A tyrosine sits on a helix of shikimate kinase from a Cyclobacteriaceae bacterium, in a patch it shares with acidic residues, several threonines, an arginine and a leucine. This enzyme is the target for a 90-residue minibinder.

Target sequence: MKIFLVGLPGSGKTTLGKQLAQRLNVSFIDLDEAIEEISGKNVKEIFSTEGETSFREKESSILHQLIQQENDFVMATGGGAPCFHNGIGVMNNAGVTVFLDVSVTAIEQHMQEEEKLNRPLLATGKSLTETLYDLRTARLTHYQQAKLLVQGDQLTVDDIMKKLSV

Starting binder sequence: QSFAQYRIRSKRALRRFAEIFLEVLEEDVAASGDPELARRFAAHSRAFERFLRRPDETPAAASQLFEMGLRDFRPSEEAAERLRSVLRQM

Structure prediction before any mutation:
Amino acid sequence: MKIFLVGLPGSGKTTLGKQLAQRLNVSFIDLDEAIEEISGKNVKEIFSTEGETSFREKESSILHQLIQQENDFVMATGGGAPCFHNGIGVMNNAGVTVFLDVSVTAIEQHMQEEEKLNRPLLATGKSLTETLYDLRTARLTHYQQAKLLVQGDQLTVDDIMKKLSV
Amino acid sequence: QSFAQYRIRSKRALRRFAEIFLEVLEEDVAASGDPELARRFAAHSRAFERFLRRPDETPAAASQLFEMGLRDFRPSEEAAERLRSVLRQM
Repeated sequence: MKIFLVGLPGSGKTTLGKQLAQRLNVSFIDLDEAIEEISGKNVKEIFSTEGETSFREKESSILHQLIQQENDFVMATGGGAPCFHNGIGVMNNAGVTVFLDVSVTAIEQHMQEEEKLNRPLLATGKSLTETLYDLRTARLTHYQQAKLLVQGDQLTVDDIMKKLSV
Repeated sequence: QSFAQYRIRSKRALRRFAEIFLEVLEEDVAASGDPELARRFAAHSRAFERFLRRPDETPAAASQLFEMGLRDFRPSEEAAERLRSVLRQM
């Protein structure tokens, strides 16, 4: 059983993915963390030193590698992973994709709460709000290809479990 | 009310409806007096206008963006009925 969570940054893929993996008694994988571990660089360094094209090639390569090497898992994917190198198609061939369809309003509120806890926000040239709407409009056609749609502003692991029929 | 029940059949009709959609929502958002809602709407409008200029936009993808916009901005019943009325005439 391979489950892939897709959706915008801040849609809860990591948090809900960990909870889902625990509920299903399977491994949890964060794709971005796997890329960092294998590459020896964090995602920010890969983008700044090698560019987006190189990052997307590594992302696709490591996604294929994890699909081949790992048995059962829940994977939190980076927000762009479904959109490049037929990532959504690769995931759909390997298992069950779940689009966490969370509104931009809810994502923005969720991210603002995280910023209150300790992180400065960097949004060069655009606001967070405009960035999220631009990403949504650019990526929606890929997210819509997920096998399961889970829609809501305050999603829980039970909402995902209902769609999985377990 | 879901826009999925109304079929926008062409890119021309899509763009006409999109203009009306944004205008109706802009009026409704302005009437609310909520500056945070107005800020989010301005950001949404810019992103949606960029999408509509793409050569590869489809009516199906745009219908989903209309549905998501309605969820984000939750228009008044008057605004929602105006949008439904426009769709019935197209």

Every structure and every effect on binding here comes from a predictive model, not from measurement. Each candidate is made from the best design so far and compared with it. Changes are always in the binder, and residues numbered above 90 belong to the target.

## Candidate 1

Problem: The starting design has no reliable placement on the target, so its contacts are unknown. What do E36K, R50E and F51L in helix 2 do?

Solution: Together they are predicted to weaken binding. Placement stays uncertain, and the two charge reversals cannot be separated from the loss of the aromatic ring.

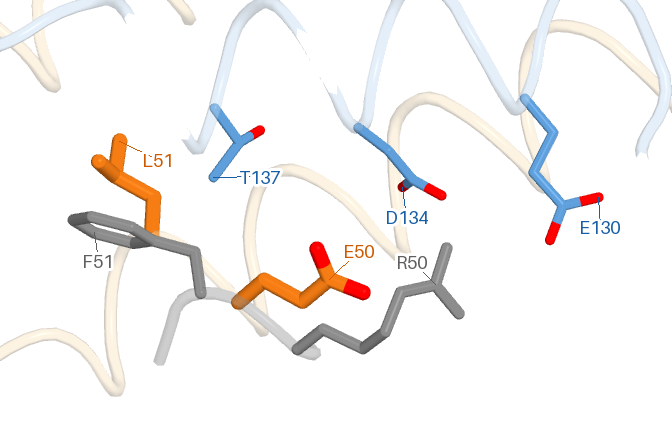
R50E and F51L near target E130, D134 and T137, with old side chains gray, new ones orange and target residues blue. The close-ups each come from a single predicted structure, whose polar contacts are dashed; only those that persist from model to model count as bonds in the text.

## Candidate 2

Problem: R40F trades a positive charge in helix 2 for an aromatic ring. How does it compare with the start?

Solution: It underperforms in silico. Neither design docks convincingly, so contacts offer no explanation.

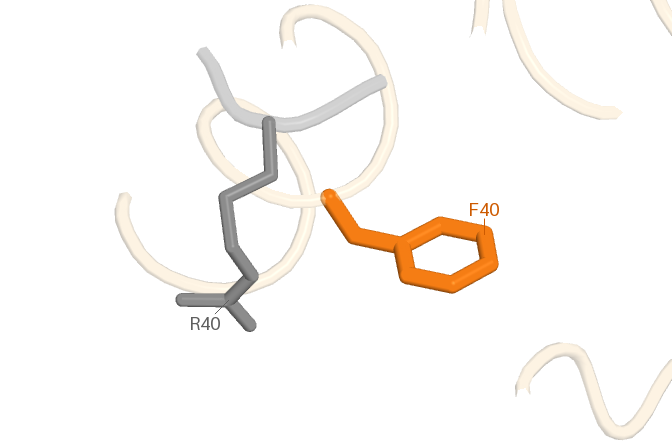
R40F, with the old binder laid onto the new pose and no target residue close enough to draw.

## Candidate 3

Problem: D72E lengthens an acidic side chain in helix 3 by one carbon. Does the reach matter?

Solution: The change is predicted to be harmless but brings no gain. The binder's position is still unresolved, and the starting design stays.

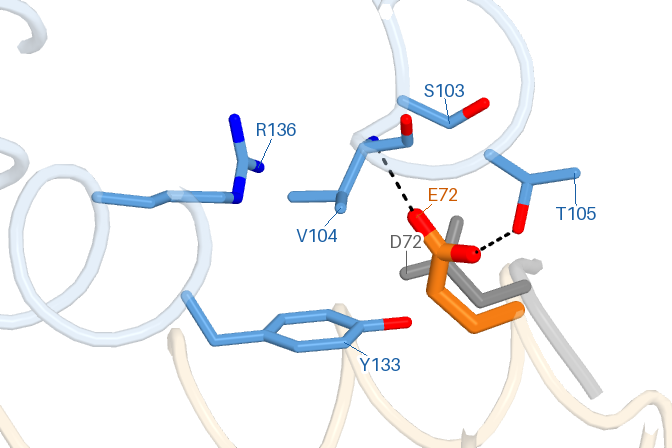
D72E with target S103, V104, T105, Y133 and R136.

## Candidate 4

Problem: A4S adds a hydroxyl to a loop near the binder's N-terminus. What follows?

Solution: The modelled interaction gets stronger, and A4S is carried forward. The binder now has a placement clear enough to read, but S4 makes no lasting contact with the target, so any effect is presumably indirect.

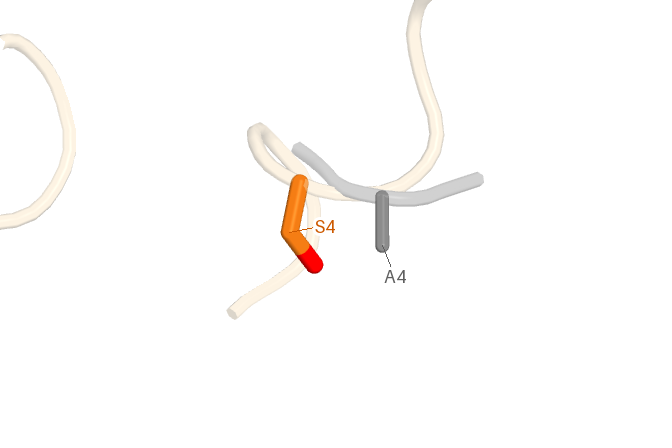
A4S, with no target residue close enough to draw.

## Candidate 5

Problem: R71 in helix 3 forms salt bridges with target D101 and D153, hydrogen-bonds to the D101 backbone, and rests against S103 and Q151. What does R71Q do?

Solution: It is expected to reduce affinity, and the placement becomes uncertain again. Glutamine can hydrogen-bond but carries no charge, which suggests that these aspartates favor a positive partner.

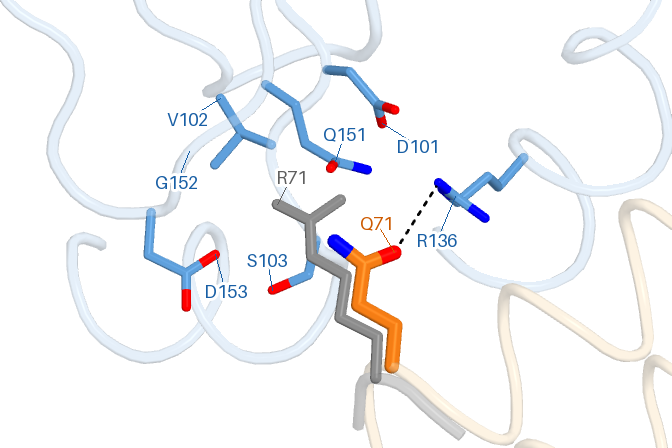
R71Q with target D101, S103, R136, Q151 and D153.

## Candidate 6

Problem: P59R, M68H and R71W all fall in helix 3. P59 has no steady partner, M68 lies against target R136, and R71 pairs with D101 and D153. How does the trio fare?

Solution: It is predicted to be very harmful, leaving no dependable pose. Losing the charge at 71 may contribute, as with R71Q, but the other two changes could share the blame.

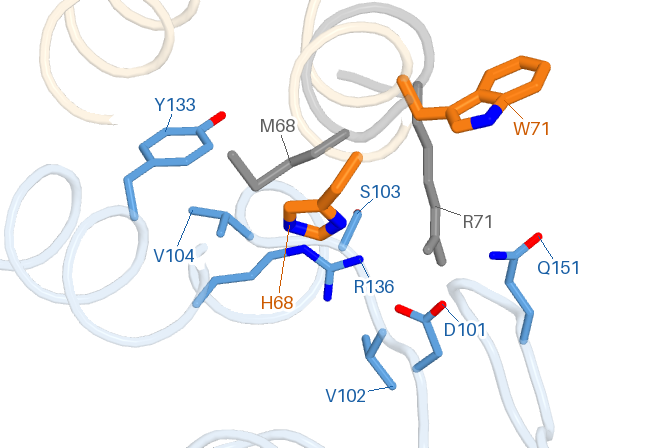
R71W and M68H laid onto the earlier design's pose, near target D101, Y133, R136 and Q151.

## Candidate 7

Problem: M68Y replaces the flexible methionine lying against target R136 with a ring tipped by a hydroxyl. What is the effect?

Solution: This candidate outperforms the best design so far by a wide margin in silico, and M68Y is kept. Y68 packs against target D101, R136 and L140 and hydrogen-bonds to D101 and Q144. Tyrosine probably suits this mixed surface by offering both a broad face and a polar tip. Elsewhere, binder R40 gains a hydrogen bond to T105, and A43 meets Y133.

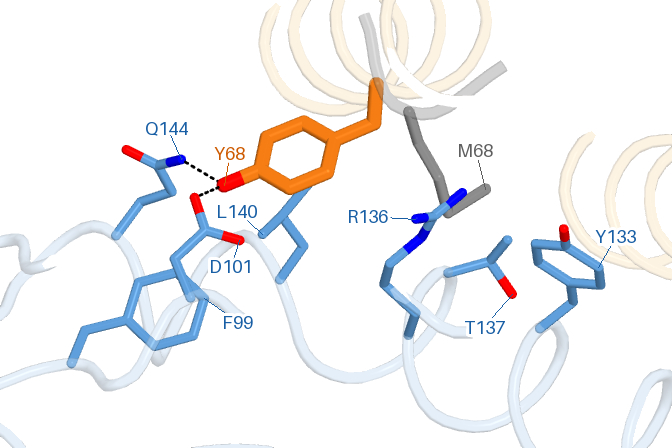
M68Y with target F99, D101, R136, L140 and Q144.

## Candidate 8

Problem: A47 in helix 2 sits against target Y133 and D134. What happens when A47S puts a hydroxyl there?

Solution: The modelled interaction gets weaker. Yet S47 hydrogen-bonds to both the side chain and backbone of D134, and binder Q64 gains a bond to Q144. The new bonds may not repay the cost of stripping water from the hydroxyl.

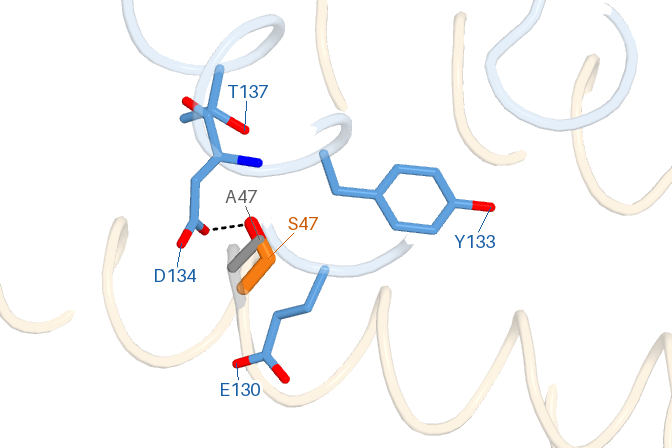
A47S with target E130, Y133, D134 and T137.

## Candidate 9

Problem: Binder F51 touches target T137, Q64 touches Q144, and Y68 links D101 and Q144 while lying on R136 and L140. What comes of F51M, Q64E and Y68R together?

Solution: They are expected to reduce affinity sharply, and the binder no longer docks reliably. Placing an arginine beside target R136 is a plausible cause, though this candidate does not isolate it.

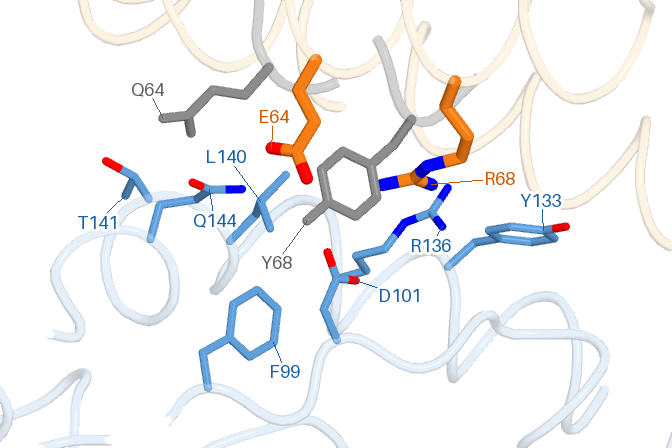
Y68R and Q64E laid onto the earlier design's pose, near target D101, R136, L140 and Q144.

## Candidate 10

Problem: A43 in helix 2 contacts target T129, E130 and Y133. A43V adds two methyl groups. How does the interface respond?

Solution: The change is predicted to weaken binding greatly, with no clear pose remaining. The helices likely approach too closely here to admit a branched side chain.

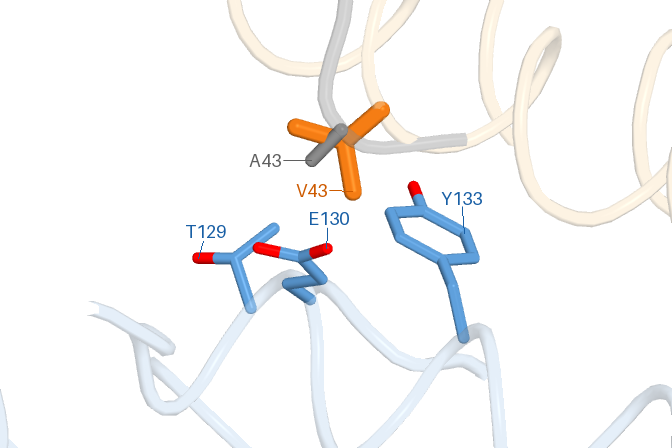
A43V with target T129, E130 and Y133.

## Candidate 11

Problem: A13 in helix 1 has no stable target contact. In helix 2, R40 touches and hydrogen-bonds to target T105 and forms a salt bridge with E108, while H44 lies against Y133. What do A13D, R40H and H44F do?

Solution: They are predicted to be helpful, and all three are carried forward. H40 nestles against V104, T105, T129 and Y133, hydrogen-bonding to T105, E108 and Y133. F44 stays on Y133, and D13 remains out of contact. Binder Q64 gains contact with L140 and R71 a hydrogen bond to Q151, while R46 and R50 lose packing against E130. A closer fit around Y133 may explain the gain, but no single change can take the credit.

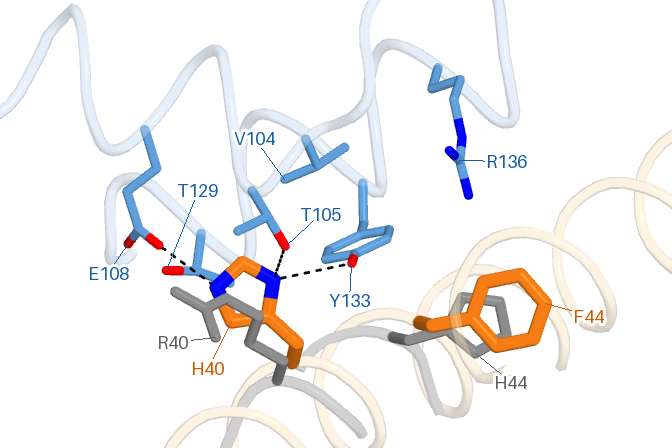
R40H and H44F with target V104, T105, E108, T129 and Y133.

## Candidate 12

Problem: G69 in helix 3 makes no consistent contact with the target. What does G69L do by adding a hydrophobic side chain?

Solution: It underperforms in silico. L69 reaches target L140, but binder Q64 loses L140, L65 loses T137 and A43 loses Y133. Although F44 and R46 gain contacts, R50 comes near the similarly charged target K126. The added bulk seems to shift the existing fit.

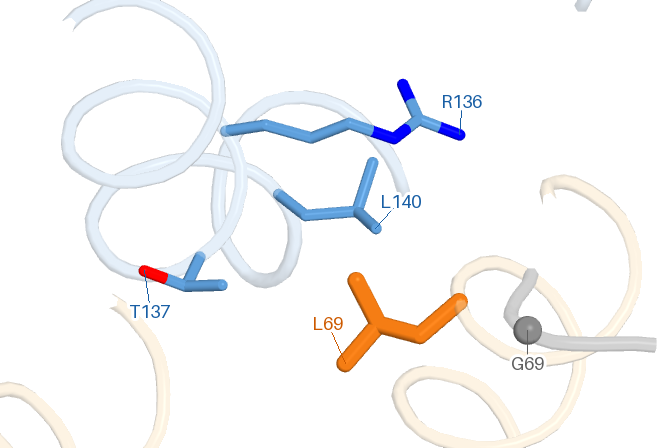
G69L with target R136, T137 and L140.

## Candidate 13

Problem: F51 in helix 2 rests on target T137. Does the hydroxyl added by F51Y make a difference?

Solution: Predicted binding is about the same, so F51 stays. Y51 also rests on T137, suggesting that the shared ring supplies the contact.

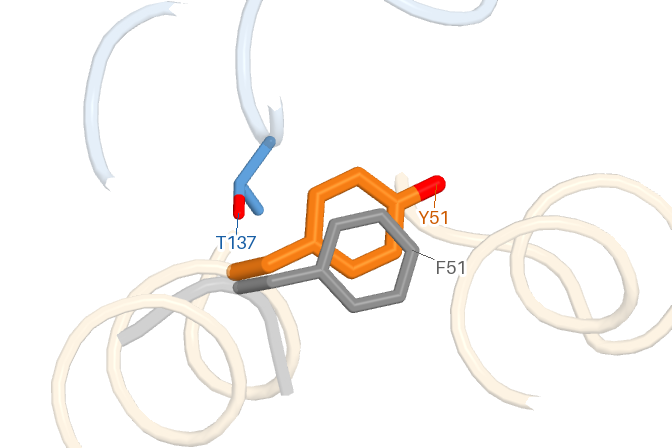
F51Y with target T137.

## Candidate 14

Problem: D28 in helix 1 has no regular partner on the target. What does D28E do?

Solution: It is predicted to be neutral and is not kept. E28 preserves the charge and likewise stays off the interface.

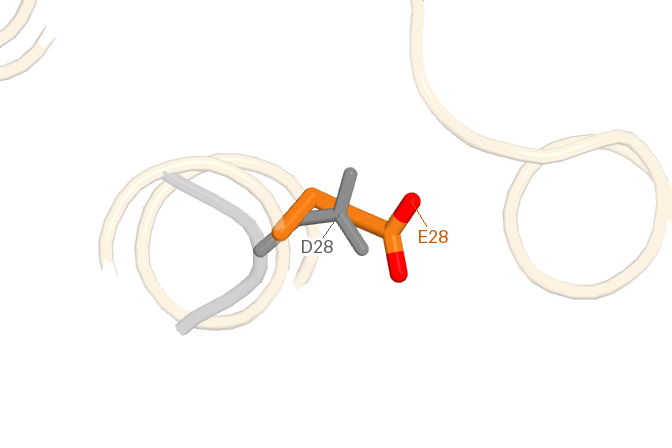
D28E, with no target residue close enough to draw.

## Candidate 15

Problem: Binder L37 and E67 have no persistent target contacts, and F73 only grazes target Y133. How do L37A, E67D and F73L fare?

Solution: The modelled interaction gets much weaker. None of the new residues holds a target contact. Binder H40 loses V104, Q64 loses L140 and R71 loses its bond to Q151, though R46, Q64 and R71 pick up other contacts. Shrinking two hydrophobic residues may disturb the binder's own helix packing, but the cause is not isolated.

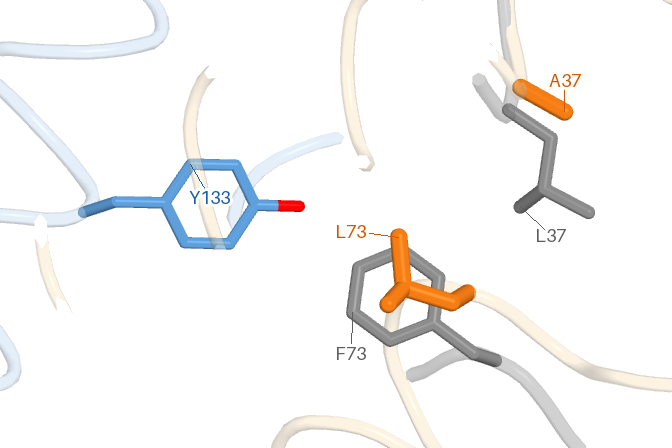
F73L and L37A with target Y133.

## Candidate 16

Problem: Binder A47 touches target Y133 and D134, while F48 and G69 have no steady target partners. What results from combining A47S, F48L and G69L?

Solution: The combination is predicted to be very harmful. S47 hydrogen-bonds to D134 and the Y133 backbone, L48 stays out of contact, and L69 just brushes R136. Binder Y68 loses its bond to Q144 and Q64 loses L140, while R46 and R50 settle against E130 and R50 nears K126. A47S and G69L each underperform alone, so their costs may add up. The share of F48L is unknown.

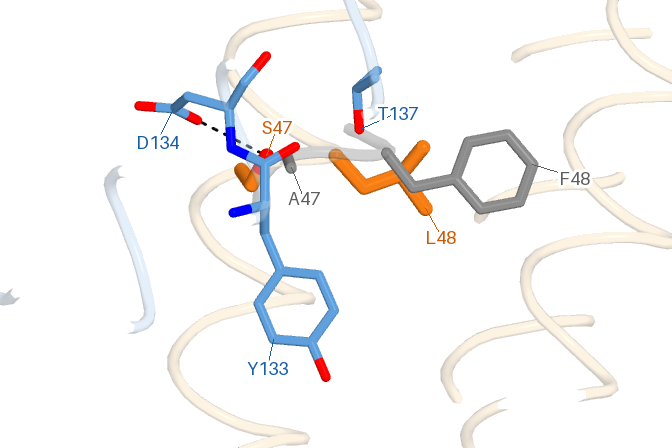
A47S and F48L with target Y133, D134 and T137.

## Candidate 17

Problem: Binder H40 lies against target V104, T105, T129 and Y133 and hydrogen-bonds to T105, E108 and Y133. What happens when H40F makes the ring nonpolar?

Solution: Affinity is expected to fall. F40 keeps the packing partners but forms none of the hydrogen bonds, and binder R71 loses its bond to Q151. This spot appears to favor histidine's ring nitrogens as well as its shape.

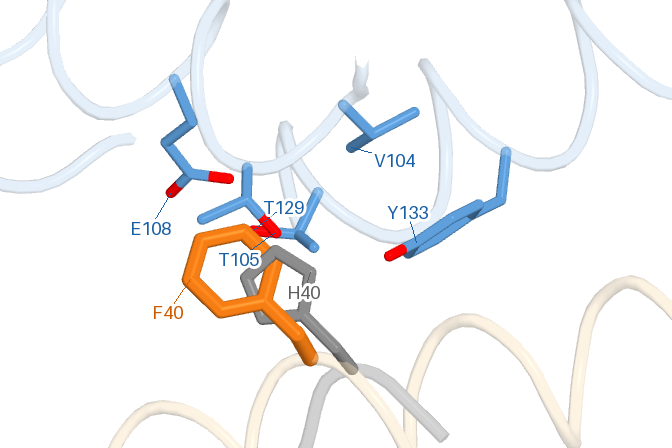
H40F with target V104, T105, E108, T129 and Y133.

## Candidate 18

Problem: Binder Y68 hydrogen-bonds to target D101 and Q144 and lies against D101, R136 and L140. What does Y68R do alone?

Solution: It is predicted to weaken binding severely, and no trustworthy pose remains. Arginine could in principle pair with D101, but losing the ring and bringing a positive charge near R136 probably outweigh that.

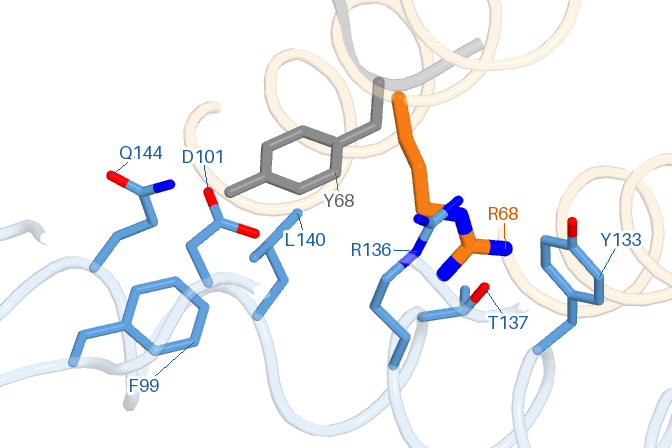
Y68R laid onto the earlier design's pose, near target D101, R136, L140 and Q144.

## What the predictions favor

The best design overall is candidate 11, which carries A4S, A13D, R40H, H44F and M68Y. It far outperforms the start in silico, and its interface is modelled with confidence.

Final binder sequence: QSFSQYRIRSKRDLRRFAEIFLEVLEEDVAASGDPELARHFAAFSRAFERFLRRPDETPAAASQLFEYGLRDFRPSEEAAERLRSVLRQM

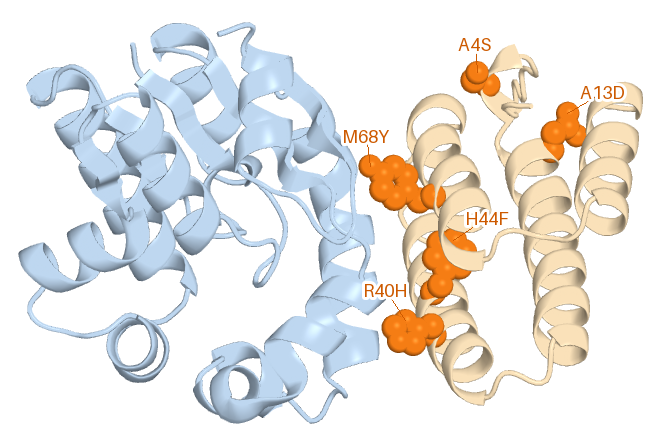
The final complex, with the target pale blue, the binder pale orange and side chains that differ from the start as orange spheres.

On binder helix 2, the predictions favor a close fit around target Y133. That means a hydrogen-bonding ring at 40, where histidine beats phenylalanine, and small alanines at 43 and 47. F44 also lies on Y133, and either phenylalanine or tyrosine at 51 covers T137. Binder R39, R46 and R50 form salt bridges with the acidic stretch of E108, E130 and D134, though none is tested alone.

On helix 3, they favor tyrosine at 68, spanning target D101, R136, L140 and Q144, and arginine at 71 to pair with D101. Binder Q64 and L65 add packing, and D72 pairs with target R136. Away from the interface, serine is preferred to alanine at binder position 4, for reasons the contacts do not show.

The predictions disfavor branching at 43, a hydroxyl at 47, arginine at 68, leucine's bulk at 69 and loss of charge at 71. They also suggest caution in shrinking the binder's hydrophobic L37, F48 and F73, although that evidence comes only from combined changes.